Computational minibinder design against a DUF3052 domain-containing protein

The target is a DUF3052 domain-containing protein from Clostridiaceae.

Target sequence: MELLKKLKRKSQGQLVLLDLPELLEPLRKEFEDILSVENSLKEDKADFILAFFHTQEEIREKVPFIMEKVHADTLLWVSYPKKSSRKVSSDITRDKGWEIFGEYGYEPVSQISISEDYSALRFRPLKNIRSFRRNEEMILSEEGRKRSKGERGE

Starting binder: SDLGLEKRTPKELSEFLYELKNYADYDDNIEYLIFGASQSARGAFKSKDPEKKARLKRDAINTIREILREIAKQ

Modelled complex:
Amino acid sequence: MELLKKLKRKSQGQLVLLDLPELLEPLRKEFEDILSVENSLKEDKADFILAFFHTQEEIREKVPFIMEKVHADTLLWVSYPKKSSRKVSSDITRDKGWEIFGEYGYEPVSQISISEDYSALRFRPLKNIRSFRRNEEMILSEEGRKRSKGERGE
Amino acid sequence: SDLGLEKRTPKELSEFLYELKNYADYDDNIEYLIFGASQSARGAFKSKDPEKKARLKRDAINTIREILREIAKQ
């Protein structure tokens, strides 16, 4: 499955798959053919999460619960509708709606296409990002802004 | 470098970064550098402040040079 390779799955035996859109329901079976799929957060921290969002409100409401179940090495992907989608509209973009992750010291590090209608971003804790160079206006966390200035010799 | 990076527009730099992404799966560090350089190039494209535009363009170019050095180590 090429999508799992794009998601950088290696040894993770379970995917926590949150709010998979009906449009993408065939993906559930493709995942289930390869690994265990759980449709909700549990008591233990998860190693691999793919969560779908359609509004900025949903991100703000749900991300705190997701982050309770994340550890520093969790493979964390968040998916949102593409601007180019004719089937799904959203107030989320690659650059808009993700500010809450900054409160947790997390920054986006990669973007992939899930399908014709959905993109995904990978989030990691800042401490796990070796080379942190990007537009300062897009930095979400205060520690990321301080580190950005230090790497420029400021 | 002689790739003409300094003469490229922010949009052309973004196109070059897209081409780099298409060649193969890279290790996480190269992927993170591509993601960051793309943000810098888009920021340079959007900025109305000439000093900020020049700085972000320089940041994108320097990061592209680092990407190319990392690829060359493979």
């Amino acid at each position: 499955m090429e999508l799992l390779k794009k998601l950088k799955r290696k040894s993770q035996g379970q995917l926590v798959l949150l709010d998979l859109p009906e449009l993408l329901e065939p993906l559930r079976k493709e995942f289930e053919d390869i690994l265990s799929v759980e449709n909700s957060l549990k008591e233990d921290k998860a190693d691999f999460i793919l969560a779908f969002f359609h509004t900025q409100e949903e991100i703000r409401e749900k991300v705190p619960f997701i982050m309770e179940k994340v550890h520093a090495d969790t493979l964390l992907w968040v998916s949102y509708p593409k601007k180019s989608s004719r089937k799904v509209s959203s107030d989320i973009t690659r650059d808009k709606g993700w500010e809450i992750f900054g409160e947790y010291g997390y920054e986006p590090v990669s973007q992939i296409s899930i399908s014709e209608d959905y993109s995904a971003l990978r989030f990691r804790p800042l401490k796990n990002i070796r080379s942190f160079r990007r537009n300062e206006e897009m930095i979400l966390s205060e520690e990321g802004r301080k580190r950005s200035k230090g790497e420029r010799g400021e | 470098s002689d790739l003409g990076l300094e003469k490229r527009t922010p949009k052309e730099l973004s196109e070059f970064l897209y081409e780099l992404k298409n060649y193969a799966d890279y290790d996480d560090n190269i992927e993170y550098l591509i993601f960051g350089a793309s943000q810098s190039a888009r920021g340079a494209f959007k900025s109305k402040d000439p000093e900020k535009k020049a700085r972000l363009k320089r940041d994108a170019i320097n990061t592209i040079r680092e990407i190319l050095r990392e690829i060359a180590k493979q």

Every structure and every binding effect described on this page is a computational prediction, not a measurement.

The first variant combined F35Y and E66L. Phe35, in the binder's helix 2, packed against target residues Pro108, Val109, Ser110, Leu121 and Arg134, while Glu66, in helix 3, formed a salt bridge with target Arg133. Together the edits were predicted to improve binding over the starting design, and the variant became the incumbent. Tyr35 kept most of the old packing but touched Gln111 instead of Leu121, and Leu66 made only marginal contact with Arg133. Elsewhere, the binder's Gln39 gained a hydrogen bond to the backbone of target Asn135. Tyrosine probably suited position 35 because it stays aromatic while adding a polar group, but the two edits were not separated.

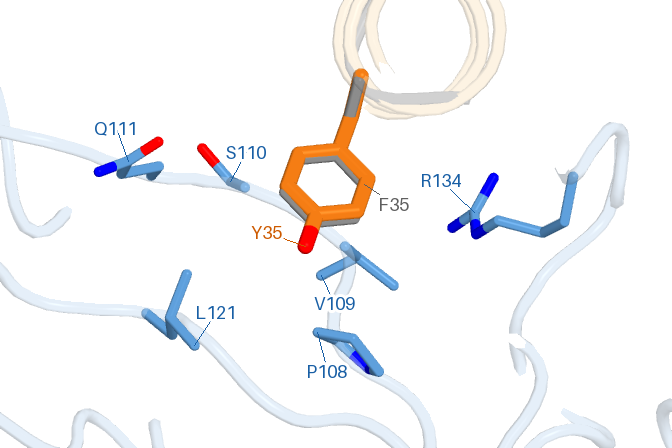
Close-up of F35Y, with the old side chain in gray, the new one in orange and target residues Pro108, Val109, Ser110, Gln111, Leu121 and Arg134 in blue. Throughout, dashed lines are the polar contacts of just the one model drawn; the text counts only contacts that most of the models share.

Next came L33Q with A37R, both in helix 2. Leu33 packed on target Ser131 and Arg133, and Ala37 only grazed Arg133. The pair was strongly disfavored by the calculation, and the incumbent stayed. The prediction gave no reliable placement for the new side chains, so there are no new contacts to read. One plausible problem is that A37R brought a positive charge towards the already positive Arg133, though the loss of the nonpolar Leu33 may have mattered as much.

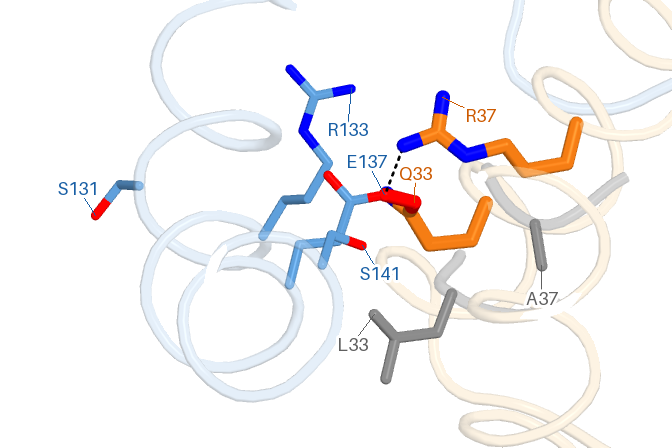
Close-up of L33Q and A37R, with target residues Ser131, Arg133, Glu137 and Ser141.

Another variant paired Q39M in helix 2 with L56Y in helix 3. Gln39 hydrogen-bonded to the backbone of target Asn135 and packed on Met138; Leu56 packed on Asn135. Predicted binding was greatly reduced, so neither edit was kept. Met39 packed on Arg94 and Met138 but lost the hydrogen bond, while Tyr56 still packed on Asn135 and added a hydrogen bond to Glu137. The whole binder also shifted, and its Tyr32 lost contact with target Arg124. Methionine's inability to replace the amide's hydrogen bond may have contributed, but the shift and the paired edit blur the cause.

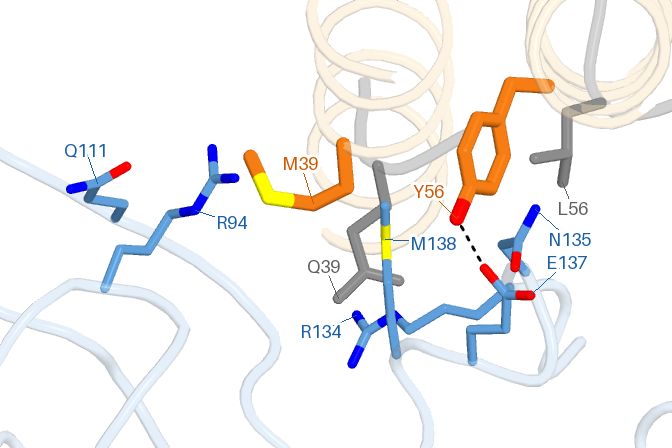
Close-up of Q39M and L56Y, with target residues Arg94, Gln111, Arg134, Asn135, Glu137 and Met138.

Y32N was tried alone. In the incumbent, Tyr32 sat in helix 2, packing on target Val109 and Arg124 and hydrogen-bonding to Arg122 and Arg124. The calculation favored the edit by a large margin, and it was carried forward. Asn32 still packed on Val109, and its side chain hydrogen-bonded to Arg134 and to the backbone of Ser131. Nearby, the binder's Asp28 now packed on Arg124 and its Glu31 formed a salt bridge with Arg122, although Arg42 lost its salt bridge with Asp95. A likely reason is that the smaller, polar asparagine left the target's arginines more accessible to the binder's acids.

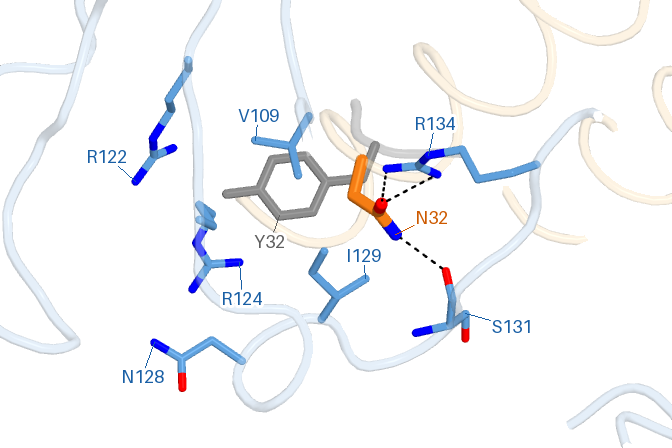
Close-up of Y32N, with target residues Val109, Arg122, Arg124, Asn128, Ile129, Ser131 and Arg134.

The S40D variant changed a helix 2 serine that made only slight contact with target Arg134 and Asn135. Predicted binding was unchanged, and the incumbent was retained. Asp40 did form a salt bridge with target Arg152. That may have added little because the binder's Asp59 already placed a negative charge beside the same arginine.

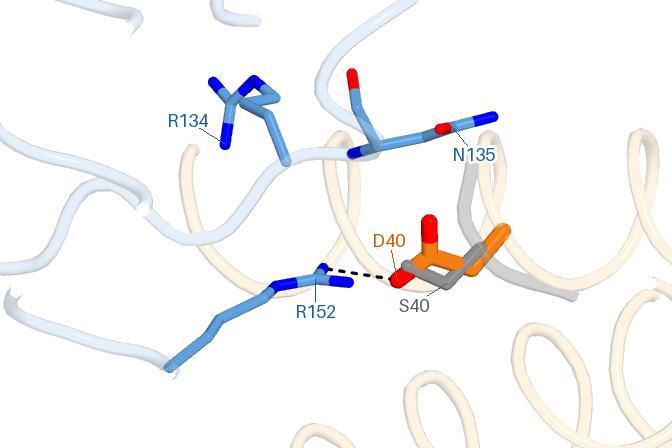
Close-up of S40D, with target residues Arg134, Asn135 and Arg152.

S47A and L66E were then combined. Ser47, in a binder loop, had no steady contact with the target, whereas Leu66 packed on target Arg133. The calculation saw no real difference, so the incumbent kept Ser47 and Leu66. Ala47 remained out of contact. Glu66 regained the salt bridge with Arg133 and hydrogen-bonded to Ser131, but the binder's own Arg69 now lay close to Arg133, and that like charge may have offset the gain.

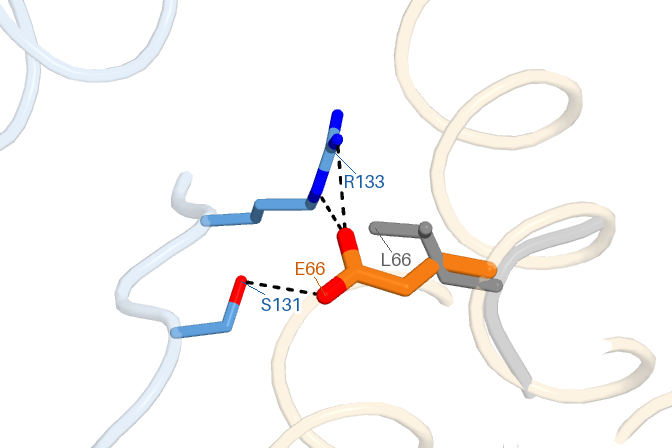
Close-up of L66E, with target residues Ser131 and Arg133.

Two aromatic residues entered helix 2 together in N29W and S40Y. Asn29 packed on target Arg130, and Ser40 barely reached Arg134 and Asn135. Despite the added bulk, predicted binding did not move, and the variant was set aside. Trp29 packed on Arg130 and Ser131; Tyr40 packed on Arg133, Arg134 and Asn135 and hydrogen-bonded to the backbone of Arg134. Meanwhile, the binder's Glu31 lost its salt bridge with Arg122, and Asp28 no longer packed on Arg124. New contacts at one end were perhaps paid for by lost ones at the other.

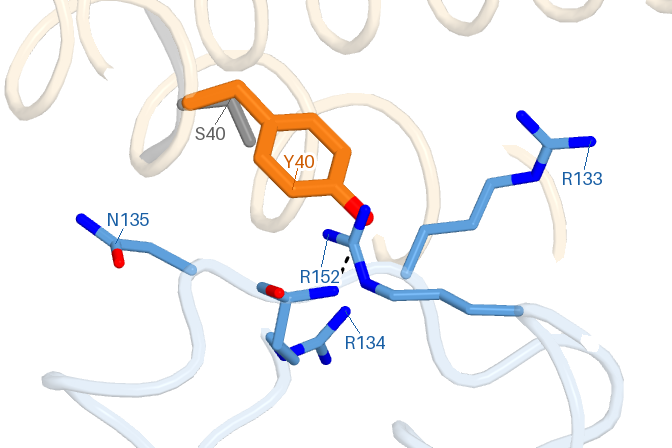
Close-up of S40Y, with target residues Arg133, Arg134, Asn135 and Arg152.

N22G, in helix 1, was combined with S47A. Neither Asn22 nor Ser47 had a steady target contact. The variant was predicted to improve binding and became the incumbent. Gly22 and Ala47 touched nothing on the target either, but the neighborhood of position 22 changed: Lys21 hydrogen-bonded to target Ser110, Asp25 formed a salt bridge with Lys10, and the backbone of Tyr26 hydrogen-bonded to Lys8. The binder's Glu31 lost its salt bridge with Arg122. Glycine's flexibility may have helped this segment settle, but the benefit cannot be firmly assigned to either edit.

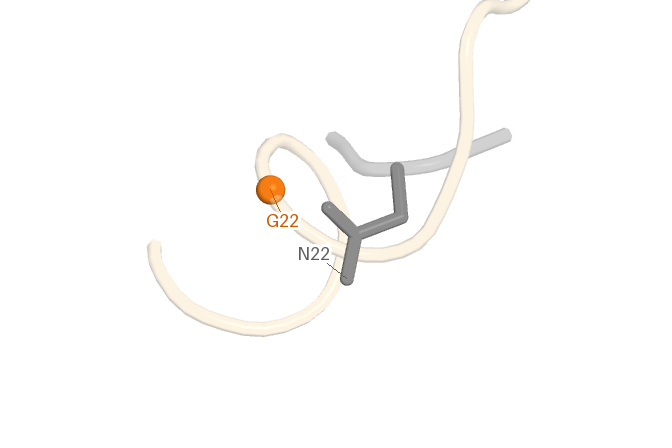
Close-up of N22G, with no target residue near enough to be drawn.

A milder pair was N29H and T63V. Asn29 now only skimmed target Arg130 and Ser131, and Thr63, in helix 3, packed on Arg133. Predicted binding was unchanged, leaving the incumbent in place. His29 packed on Arg130, and Val63 packed on Arg133 much as threonine had, which is reasonable given their similar size.

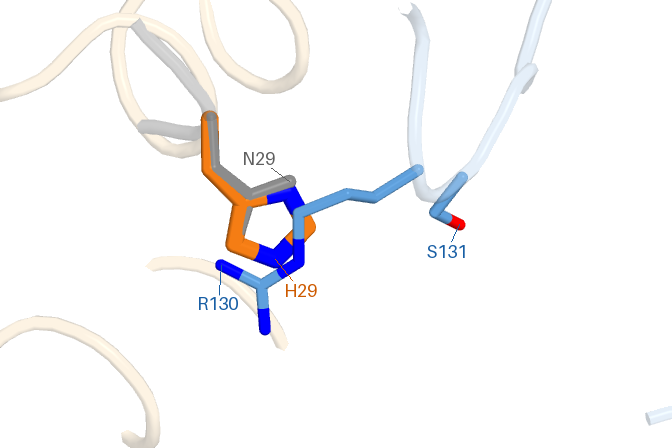
Close-up of N29H, with target residues Arg130 and Ser131.

Y26F was tested with E31L. The backbone of Tyr26, in a loop, hydrogen-bonded to target Lys8; Glu31, in helix 2, formed a salt bridge with Lys8 and a hydrogen bond to Ser110. The calculation rated the variant level with the incumbent, which stayed. Phe26 kept the backbone hydrogen bond, while Leu31 merely packed on Lys8. The binder's Asp25 also lost its salt bridge with Lys10. The contacts do not explain why losing these polar interactions cost nothing overall.

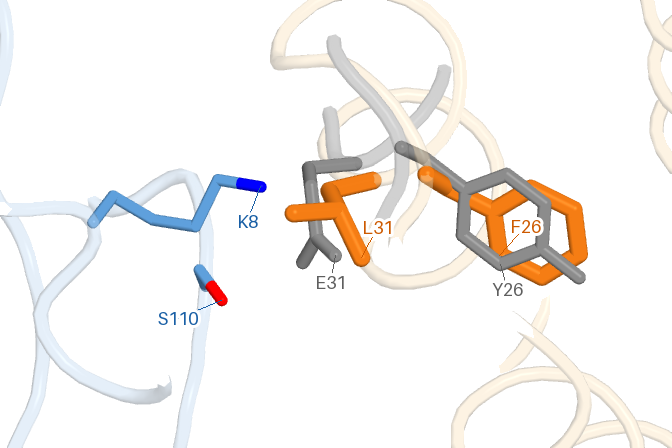
Close-up of E31L and Y26F, with target residues Lys8 and Ser110.

Position 26 changed again in Y26A, this time alongside D28E. Tyr26 offered the same backbone hydrogen bond to Lys8, and Asp28, in helix 2, formed salt bridges with target Arg122 and Arg124 and packed on Arg124. The pair was predicted to impair binding and was not adopted. Ala26 lost its contact, although the backbone of the binder's Ala24 took over the hydrogen bond to Lys8. Glu28 preserved both salt bridges but not the packing. Since phenylalanine had been tolerated at 26, loss of the large aromatic side chain is a plausible cause, though D28E may have contributed.

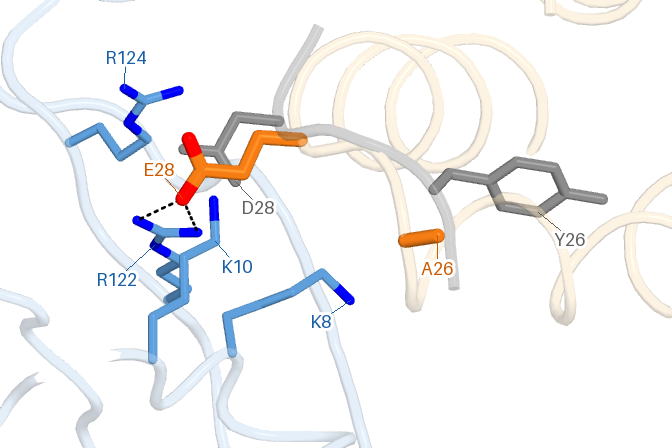
Close-up of D28E and Y26A, with target residues Lys8, Lys10, Arg122 and Arg124.

N29E and K52R came together. Asn29 had its slight contact with Arg130 and Ser131, and Lys52, in helix 3, formed a salt bridge with target Glu137. Predicted binding stayed level, and the incumbent was kept. Glu29 hydrogen-bonded to the backbone of Arg130 and Ser131, while Arg52 kept the salt bridge and added a hydrogen bond to Asn135. Lysine and arginine share a positive charge, which probably explains why the pairing with Glu137 survived.

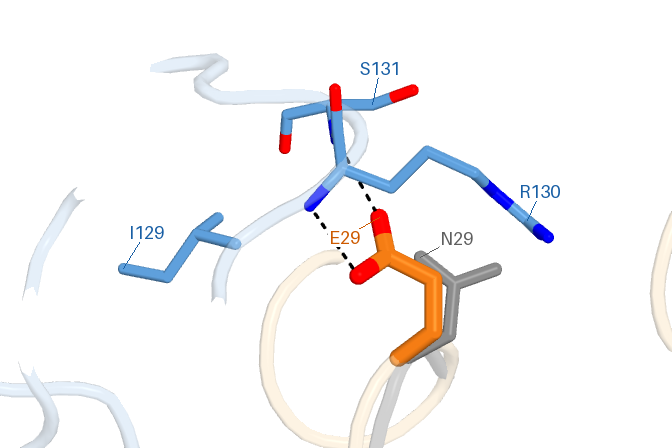
Close-up of N29E, with target residues Ile129, Arg130 and Ser131.

With S40W, the largest side chain of all replaced the serine that just touched Arg134 and Asn135. The calculation neither favored nor disfavored it, and Ser40 remained. Trp40 packed on Arg133, Arg134 and Asn135, but the binder's Gln39 and Leu56 stopped packing on Asn135, and Tyr35 came away from Arg134. The bulky ring may simply have exchanged old contacts for new ones.

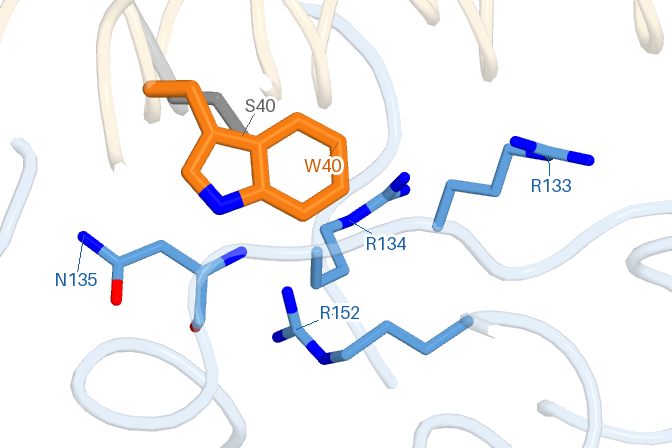
Close-up of S40W, with target residues Arg133, Arg134, Asn135 and Arg152.

K21G removed the helix 1 lysine whose side chain hydrogen-bonded to target Ser110. Predicted binding was reduced, and the incumbent held. Gly21 touched nothing, and the binder's Asp25 lost its salt bridge with Lys10. Because this was a single edit, the loss belongs to position 21, most simply because glycine has no side chain to make the hydrogen bond.

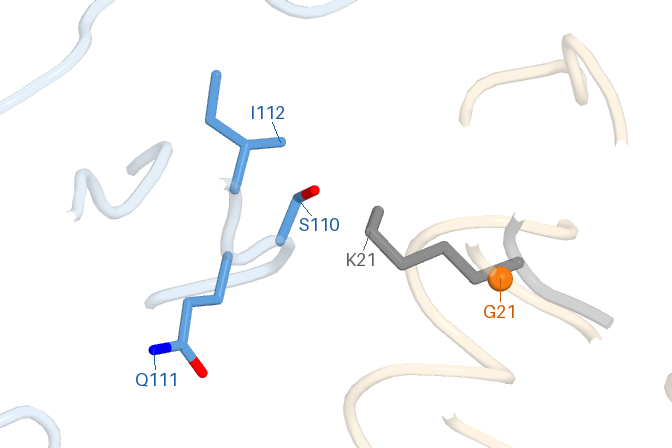
Close-up of K21G, with target residues Ser110, Gln111 and Ile112.

L33E and G36D put two acids into helix 2. Leu33 lay lightly against target Ser131 and Arg133, and Gly36 against Arg133 and Arg134. The calculation disfavored the pair heavily, and it was rejected. Yet Glu33 formed a salt bridge with Arg130, and Asp36 formed one with Arg134. At the far end, the binder lost the contacts of Lys21 with Ser110 and Asp25 with Lys10. The local contacts do not explain so large a drop; replacing nonpolar Leu33 with a charged residue may be part of it.

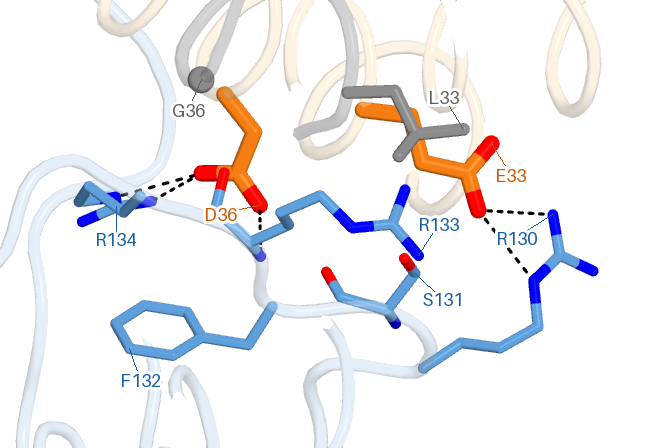
Close-up of G36D and L33E, with target residues Arg130, Ser131, Phe132, Arg133 and Arg134.

D25E lengthened an acidic loop residue that formed salt bridges with target Lys8 and Lys10. Predicted binding was unchanged, and Asp25 stayed in the incumbent. Glu25 packed on Lys5 instead, while the binder's Asp28 formed a salt bridge with Lys8. That substitute negative charge may have balanced the loss.

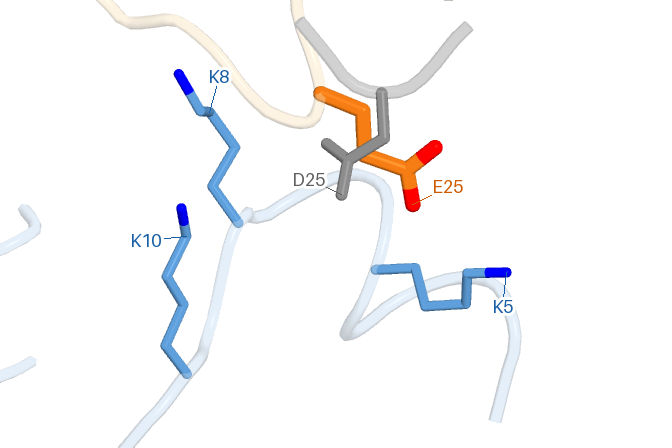
Close-up of D25E, with target residues Lys5, Lys8 and Lys10.

The best design overall was therefore the N22G and S47A variant, which also carried F35Y, E66L and Y32N. It was predicted to bind far better than the starting design.

Final binder: SDLGLEKRTPKELSEFLYELKGYADYDDNIENLIYGASQSARGAFKAKDPEKKARLKRDAINTIRLILREIAKQ

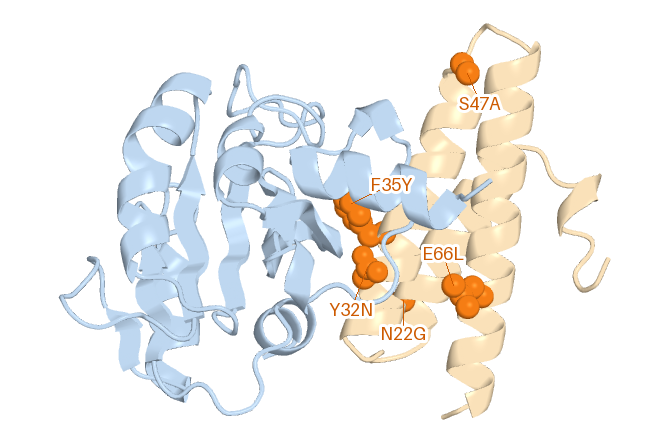
The whole final complex, with the target in pale blue, the binder in pale orange and the side chains that differ from the start as orange spheres.

The predictions favor a binder that meets this target's many lysines and arginines with acids: Asp25 near Lys8 and Lys10, Asp28 at Arg122 and Arg124, and Asp59 at Arg152. Individual acids can be replaceable, as D25E and the paired E31L suggest. At the center, position 35 suits an aromatic residue, probably tyrosine, and position 32 a small polar asparagine, the clearest single gain. Lys21 should keep its side chain, and position 26 seems to want a large aromatic. Near Asn135, Glu137 and Met138, the modelled interface uses Gln39, Leu56 and a positive residue at 52. Leu33 is best left nonpolar, since both polar replacements accompanied large losses, though never alone. Positions 29, 40 and 66 tolerated varied side chains, so they offer little leverage. The predictions advise against adding positive charge near Arg133, and against assuming that an extra contact or salt bridge means stronger binding.